The target was a gamma-glutamylcyclotransferase family protein from Panagrolaimidae nematodes. Its site consisted mostly of loops, with a short stretch of helix alongside.

Target sequence: MPTYRVFVYGTLKRGEPNAHIMSNPKTGKHKFVGGAVTKEAYPLFVAGQWNIPFMLGEEGKGFRIHGELYDVDEAKLKALDTLEGHPTVYQRTLRPVIPDGKNANDDDAVEEVWMYTLKRYDPRLDETKTKLLDRYYNGVEGRFYMKHEVVKSNDNLI

Starting nanobody (VHH): EVQLVESGGGVVQPGGSLRLSCAASGFTISNYAMYWYRQAAGIERELIAAISIGGEKSYVDSVKGRFTISRDNSENTMYLQMNSLRAEDTGLYYCARPNDSPESDDDDDYYIWGQGTLVTVSS

Predicted structure:
Amino acid sequence: MPTYRVFVYGTLKRGEPNAHIMSNPKTGKHKFVGGAVTKEAYPLFVAGQWNIPFMLGEEGKGFRIHGELYDVDEAKLKALDTLEGHPTVYQRTLRPVIPDGKNANDDDAVEEVWMYTLKRYDPRLDETKTKLLDRYYNGVEGRFYMKHEVVKSNDNLI
Amino acid sequence: EVQLVESGGGVVQPGGSLRLSCAASGFTISNYAMYWYRQAAGIERELIAAISIGGEKSYVDSVKGRFTISRDNSENTMYLQMNSLRAEDTGLYYCARPNDSPESDDDDDYYIWGQGTLVTVSS
């Protein structure tokens, strides 16, 4: 059965507030693979009324982002798409990462993995966003995640 | 099976100190982000401190500089050192771990909680 390797950098990581969404067997299968870092730099920050981590697809800005790799089945991938409002709010694309323990200079170390980035930047985020980060954890920059409804638009996030 | 047991609460004067403990069983504490919450009478439970899997520590503004979260992985125990205690710190203190299998959308079900330990700051 096909599996999809997904990179998560925010609340879906182990021990983070939405990790249960990744682990829920009712929405499909998952397997934790390990930690990883993005090959390229991306902007990552926490913003909005719910203190949500946002990663922009703007390659070459910000930092190389630390996160986690999961192998998921198609059912889980669809559940993640729904959670992220893909393709309307976040877009899922293949992007290069380097799994922890691999040499960044080794071309064999680079893996293309599925990754969600915010599709369109809403300028209202400028009022609340943190400085750019190289990793997320609940409480970073004093920002504690607050539960909110399923993402349908940027207005749900702000 | 999975259990969190808080201890170390008590009565203390303003300006005093207490150290709370959260003994974990049924899981390895270093595999989870861990949290301290507190609840004053008539108020919803509030998050006050967190320690990530990687050991990053975070605090709400009201306790920053006065409280220190830590953990001892060899004892499978998390701590909260509380200094310069104030009357508004009075409340029931809970440790919490993310719940891997919540049964409802209730926010309390997103964590596994201890029973709480009471801290009273009064003259």

The site combined target residues R14 to S23 with a loop running from Y137 to K147. Numbering is sequential along each chain and follows no antibody scheme. All structures and binding outcomes here were predicted by computer, and none was measured. Each variant was compared with the parent sequence, meaning the best design up to that point, and only mutations that ranked better were carried forward.

## Variant 1: I to F at position 29

The binder's I29, in CDR1, had no consistent contact with the target. Phenylalanine ranked better and entered the parent sequence. It made no lasting contact either, so the interface did not explain the gain, though the larger ring may have helped support the loop.

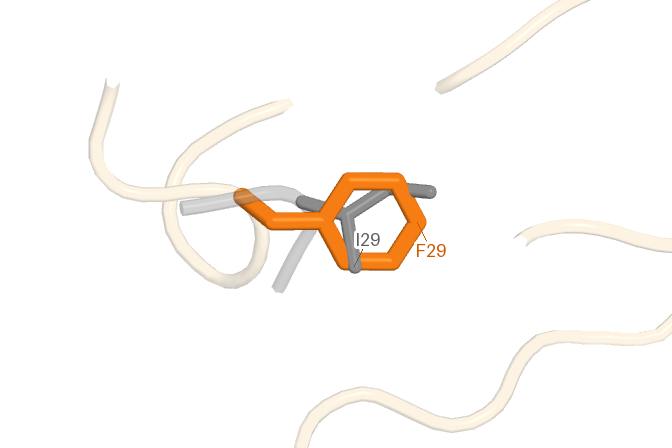
I to F at position 29, with the old side chain gray and the new one orange; target residues, blue in other close-ups, are too distant to appear. In every panel, a dashed line is a polar contact in that particular model; only those that persist from model to model count as bonds in the text.

## Variant 2: E to S at position 56

E56 in CDR2 lay against the target's Y137. Serine was predicted to diminish binding sharply, and the nanobody could not be placed reliably. Glutamate's length probably mattered, since its methylene groups can rest on an aromatic ring that serine may not reach.

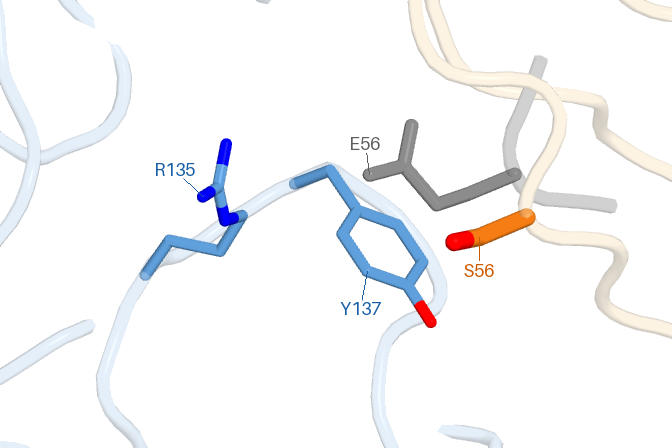
E to S at position 56, beside target R135 and Y137.

## Variant 3: Y to R at position 110

Y110 in CDR3 rested on target H20 and K147. With arginine the ranking was essentially unchanged, so tyrosine stayed. R110 kept the K147 contact and hydrogen-bonded to target N18 and the P17 backbone, while binder D105 also met K147. These additions may have offset the lost packing against H20.

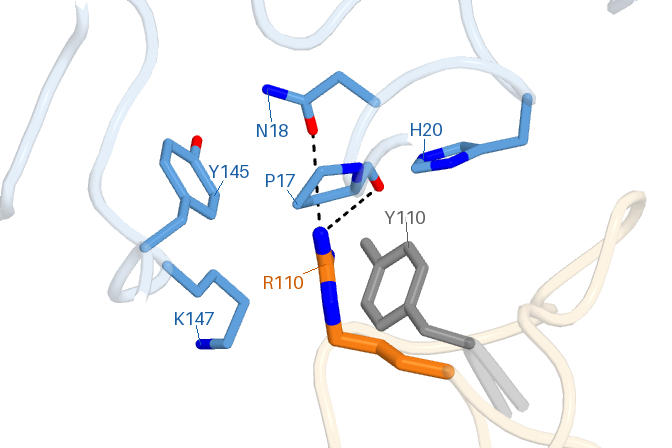
Y to R at position 110, with target P17, N18, H20 and K147.

## Variant 4: A to L at position 50

A50 in CDR2 only grazed target F144. The calculation strongly disfavored leucine and gave no dependable complex. A light contact need not mean spare room, and leucine probably crowded the target loop.

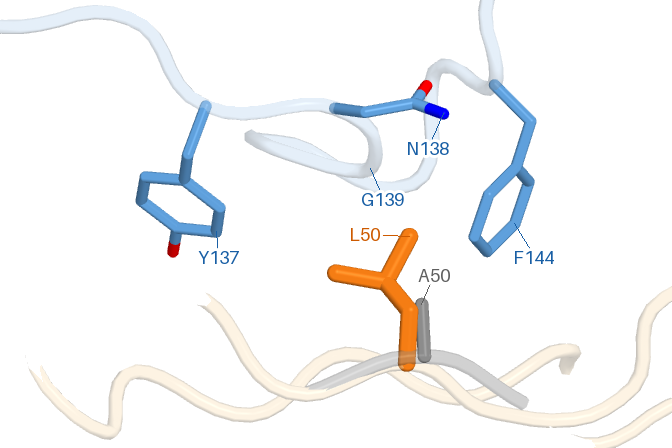
A to L at position 50, near target Y137, N138, G139 and F144.

## Variant 5: N to Y at position 99

N99 in CDR3 made marginal contact with target H20. Tyrosine ranked far worse, leaving the binding mode uncertain. So faint a contact hardly explained the drop; perhaps the bulky ring disturbed the shape of CDR3.

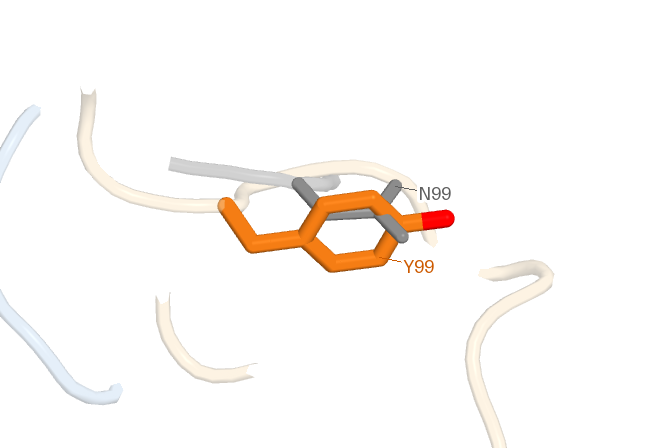
N to Y at position 99, with no target residue near enough to draw.

## Variant 6: A to V at position 33

A33 in CDR1 sat against target G15. The predicted effect of valine was strongly negative, and no clear docking arrangement emerged. Glycine lets a partner come right up to the backbone, so valine's branches may have prevented that close approach.

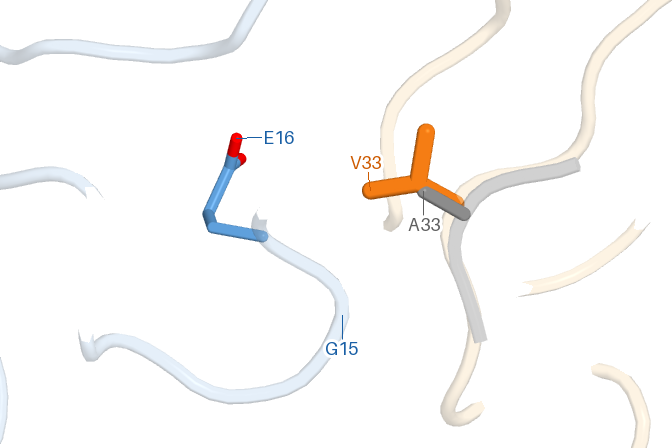
A to V at position 33, next to target G15 and E16.

## Variant 7: Y to N at position 35

Y35 in CDR1 formed a hydrogen bond with target N138. The modelled interaction got much weaker with asparagine, and its geometry could not be trusted. Asparagine can form hydrogen bonds too, but it was probably too short to stand in for the tyrosine hydroxyl.

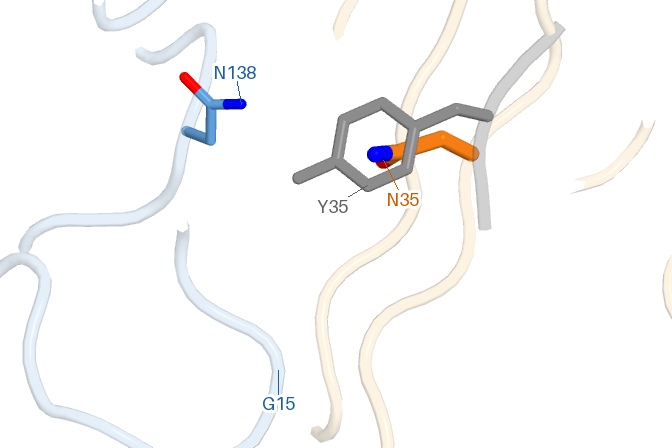
Y to N at position 35, with target G15 and N138.

## Variant 8: A to Y at position 33

This mutation put an aromatic ring where the binder's small A33 met target G15. It ranked far below the parent sequence, without a credible placement on the target. Taken with valine, this suggested that the position had little room for anything larger than alanine.

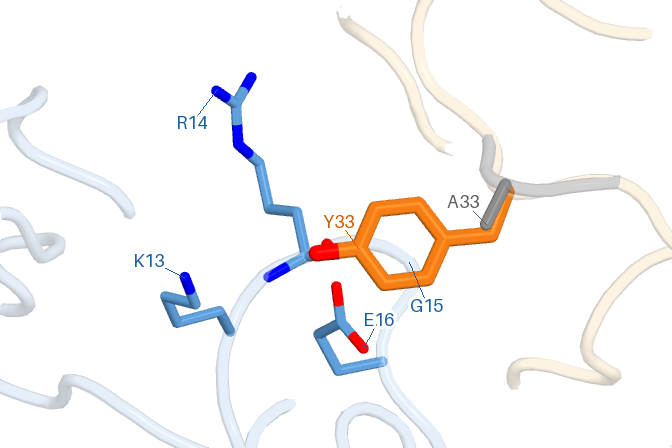
A to Y at position 33, overlaid on the parent's pose beside target K13, R14, G15 and E16.

## Variant 9: Y to G at position 110

Glycine removed the CDR3 side chain that lay against target H20 and K147. It was heavily disfavored by the calculation, which settled on no convincing complex. Since arginine had been tolerated, the likely problem was the loss of a long side chain, possibly compounded by a more flexible backbone.

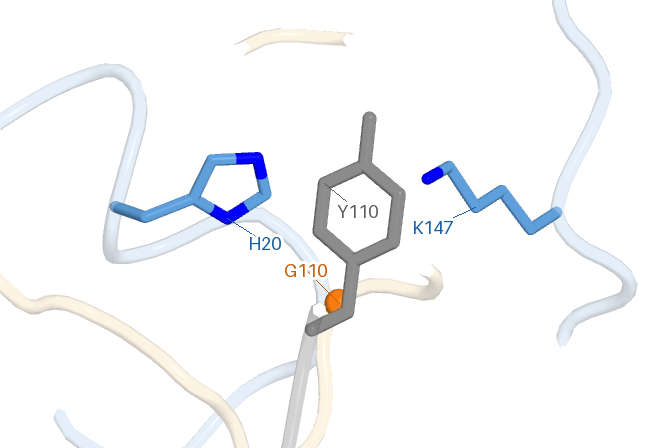
Y to G at position 110, with target H20 and K147.

## Variant 10: Y to M at position 59

Y59 in CDR2 just brushed target F144. The predicted effect of methionine was neutral, and the parent sequence was retained. M59 touched F144 just as lightly, consistent with a peripheral position that contributed little through either side chain.

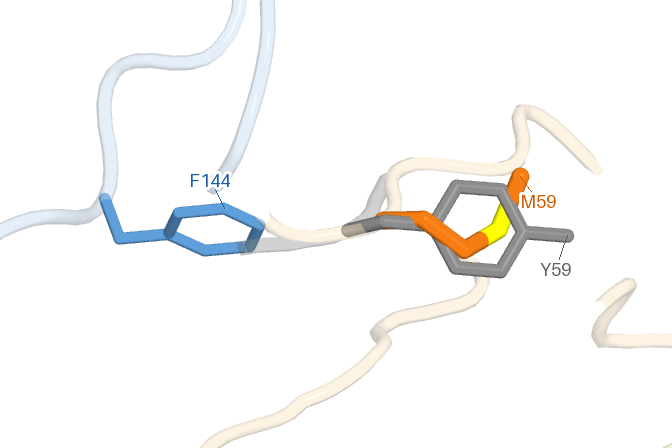
Y to M at position 59, near target F144.

## Variant 11: Y to S at position 35

Serine offered a hydroxyl on a much shorter side chain than Y35, the binder's hydrogen-bond partner for target N138. Predicted binding fell steeply, and the nanobody's orientation was unresolved. As with asparagine, polarity alone seemed insufficient without the ring to span the gap.

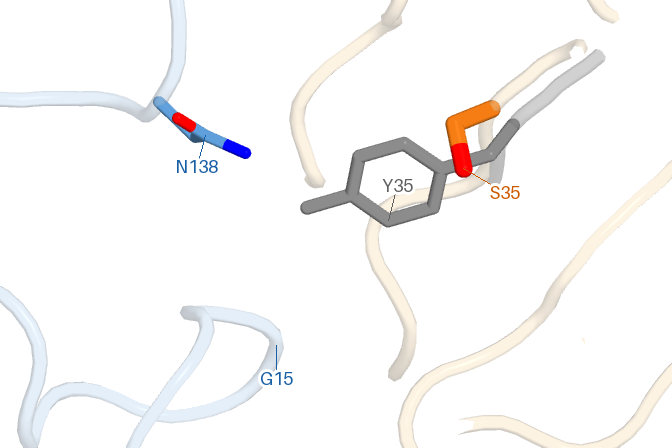
Y to S at position 35, with target G15 and N138.

## Variant 12: S to Y at position 101

S101 in CDR3 had no persistent contact with the target. Tyrosine was predicted to boost binding and was carried forward. Its ring lay against target S23 and P25, probably adding useful contact surface beyond serine's reach. Proline's nonpolar ring is a common partner for aromatic side chains.

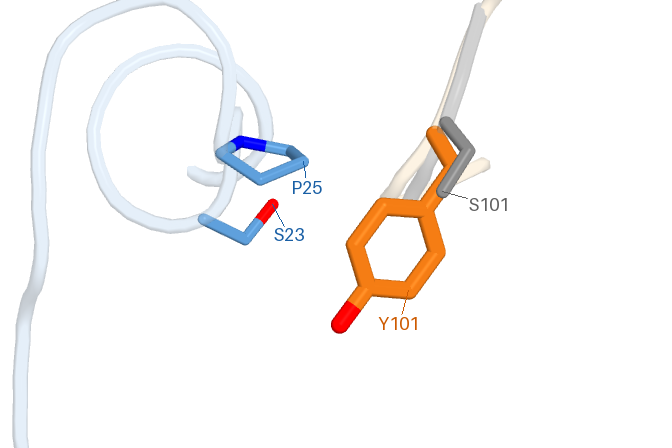
S to Y at position 101, beside target S23 and P25.

## Variant 13: S to K at position 58

S58 in CDR2 hydrogen-bonded to the backbone of target G139 and touched both G139 and F144. The calculation favored lysine, which joined the parent sequence.

K58 kept only the F144 contact, and the nanobody shifted on the target. Binder Y32 now met target G15, and binder S52 reached G139 and F144. In exchange, binder N31 lost its hydrogen bond to target R14, A33 left G15, and framework L47 left F144. Lysine's long aliphatic stem suits an aromatic neighbour, but the gain may have come from the repositioning as a whole.

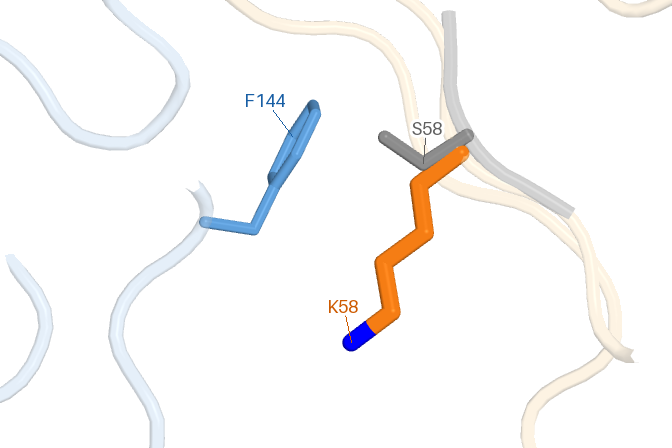
S to K at position 58, near target F144, with the old binder overlaid on the new pose.

## Variant 14: D to Q at position 100

D100 in CDR3 touched target R14, hydrogen-bonded to the G15 backbone, and used its own backbone to bond with target S23. Glutamine made the modelled interaction far weaker, with no reliable structure to inspect. Being longer and uncharged, it probably failed to fit the polar arrangement around aspartate.

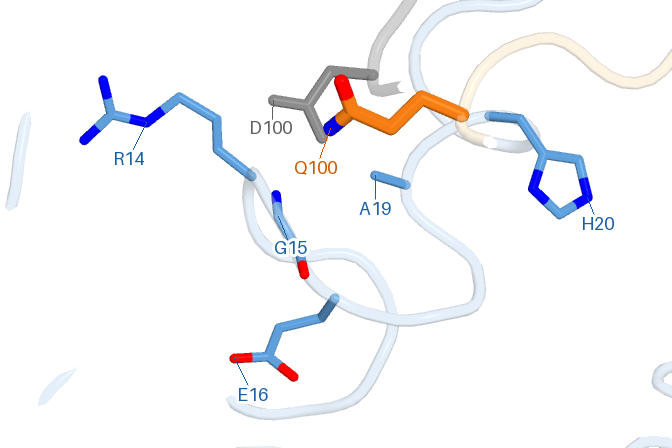
D to Q at position 100, among target R14, G15, E16, A19 and H20.

## Variant 15: Y to H at position 32

Since the shift, Y32 in CDR1 had rested against target G15. Histidine ranked much worse. It only skimmed G15, and a salt bridge gained between binder D107 and target K147 did not compensate. The smaller, more polar ring presumably covered the glycine backbone less well.

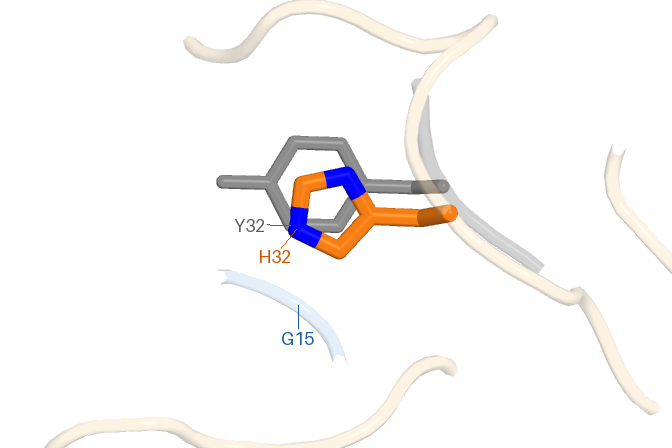
Y to H at position 32, next to target G15.

## Variant 16: P to A at position 102

P102 in CDR3 leaned on target H20. With alanine the modelled interaction got stronger, and the mutation was kept. A102 preserved that contact, while binder D100 gained a backbone-to-backbone hydrogen bond with H20. Binder D105 also bonded to H20 and, through its backbone, to target K147. It gave up a salt bridge to target K26, and binder P98 lost contact with G15. Removing proline's constraint may have let the loop settle into a better hydrogen-bonding geometry.

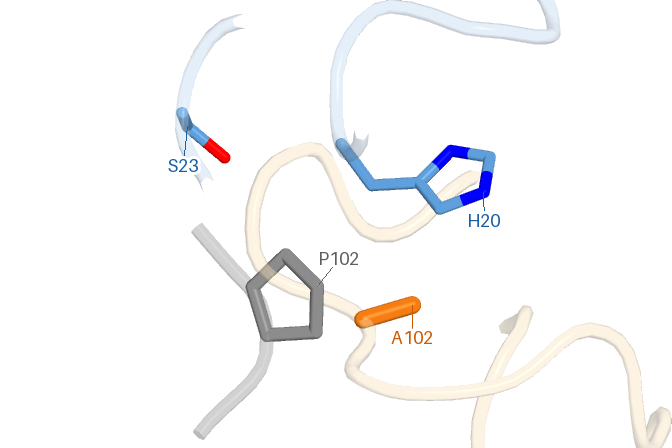
P to A at position 102, with target H20 and S23.

## Variant 17: Y to I at position 110

In this parent sequence, Y110 contacted target P17, H20 and K147 and hydrogen-bonded to the P17 backbone. Isoleucine had a large negative predicted effect. It retained only H20. Binder P98 and E103 picked up contacts with target G15 and P25, respectively, but D100 lost its backbone bond to H20, Y101 left S23, and D107 lost its salt bridge with K147. Tyrosine and arginine both offered length and a polar tip, and lacking these may have been what hurt isoleucine and glycine.

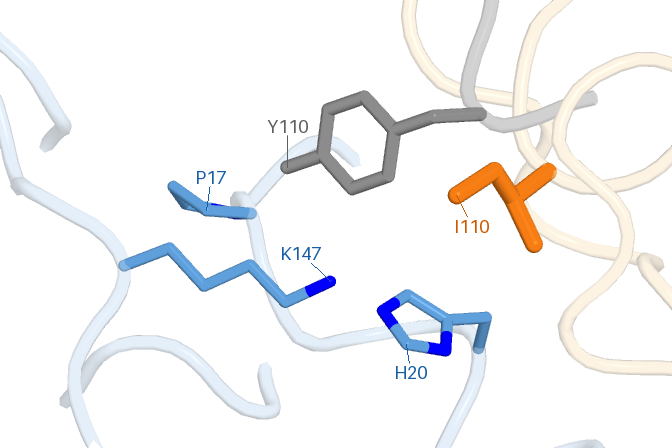
Y to I at position 110, with target P17, H20 and K147.

## What the predictions favored

The best design was variant 16, which ranked far better than the start and had a confidently predicted interface. It carried I to F at position 29, S to K at position 58, S to Y at position 101 and P to A at position 102.

Final sequence: EVQLVESGGGVVQPGGSLRLSCAASGFTFSNYAMYWYRQAAGIERELIAAISIGGEKKYVDSVKGRFTISRDNSENTMYLQMNSLRAEDTGLYYCARPNDYAESDDDDDYYIWGQGTLVTVSS

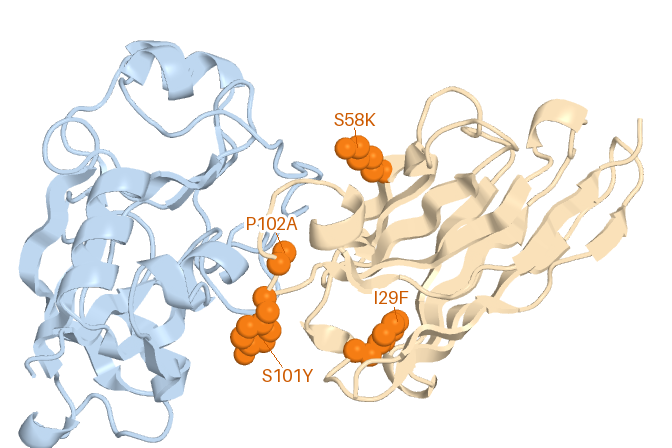
The final complex, with the target pale blue, the binder pale orange and the side chains that differ from the start as orange spheres.

Against the target's Y137 to F144 stretch, the predictions favored binder side chains with reach: Y35 to bond with N138, E56 to lie along Y137, and K58 against F144. Around target G15 and the helix, they favored a broad ring at binder position 32, aspartate at 100, tyrosine at 101 and alanine over proline at 102. Position 110 did best with a long, polar-tipped residue reaching target K147, which binder D105 and D107 also engaged. Away from the interface, phenylalanine was preferred at 29.

The calculations argued against shortening binder residues 32, 35, 56 or 110, replacing D100 with glutamine, or adding bulk at 33, 50 or 99, although those bulkier residues were tried only before the nanobody shifted.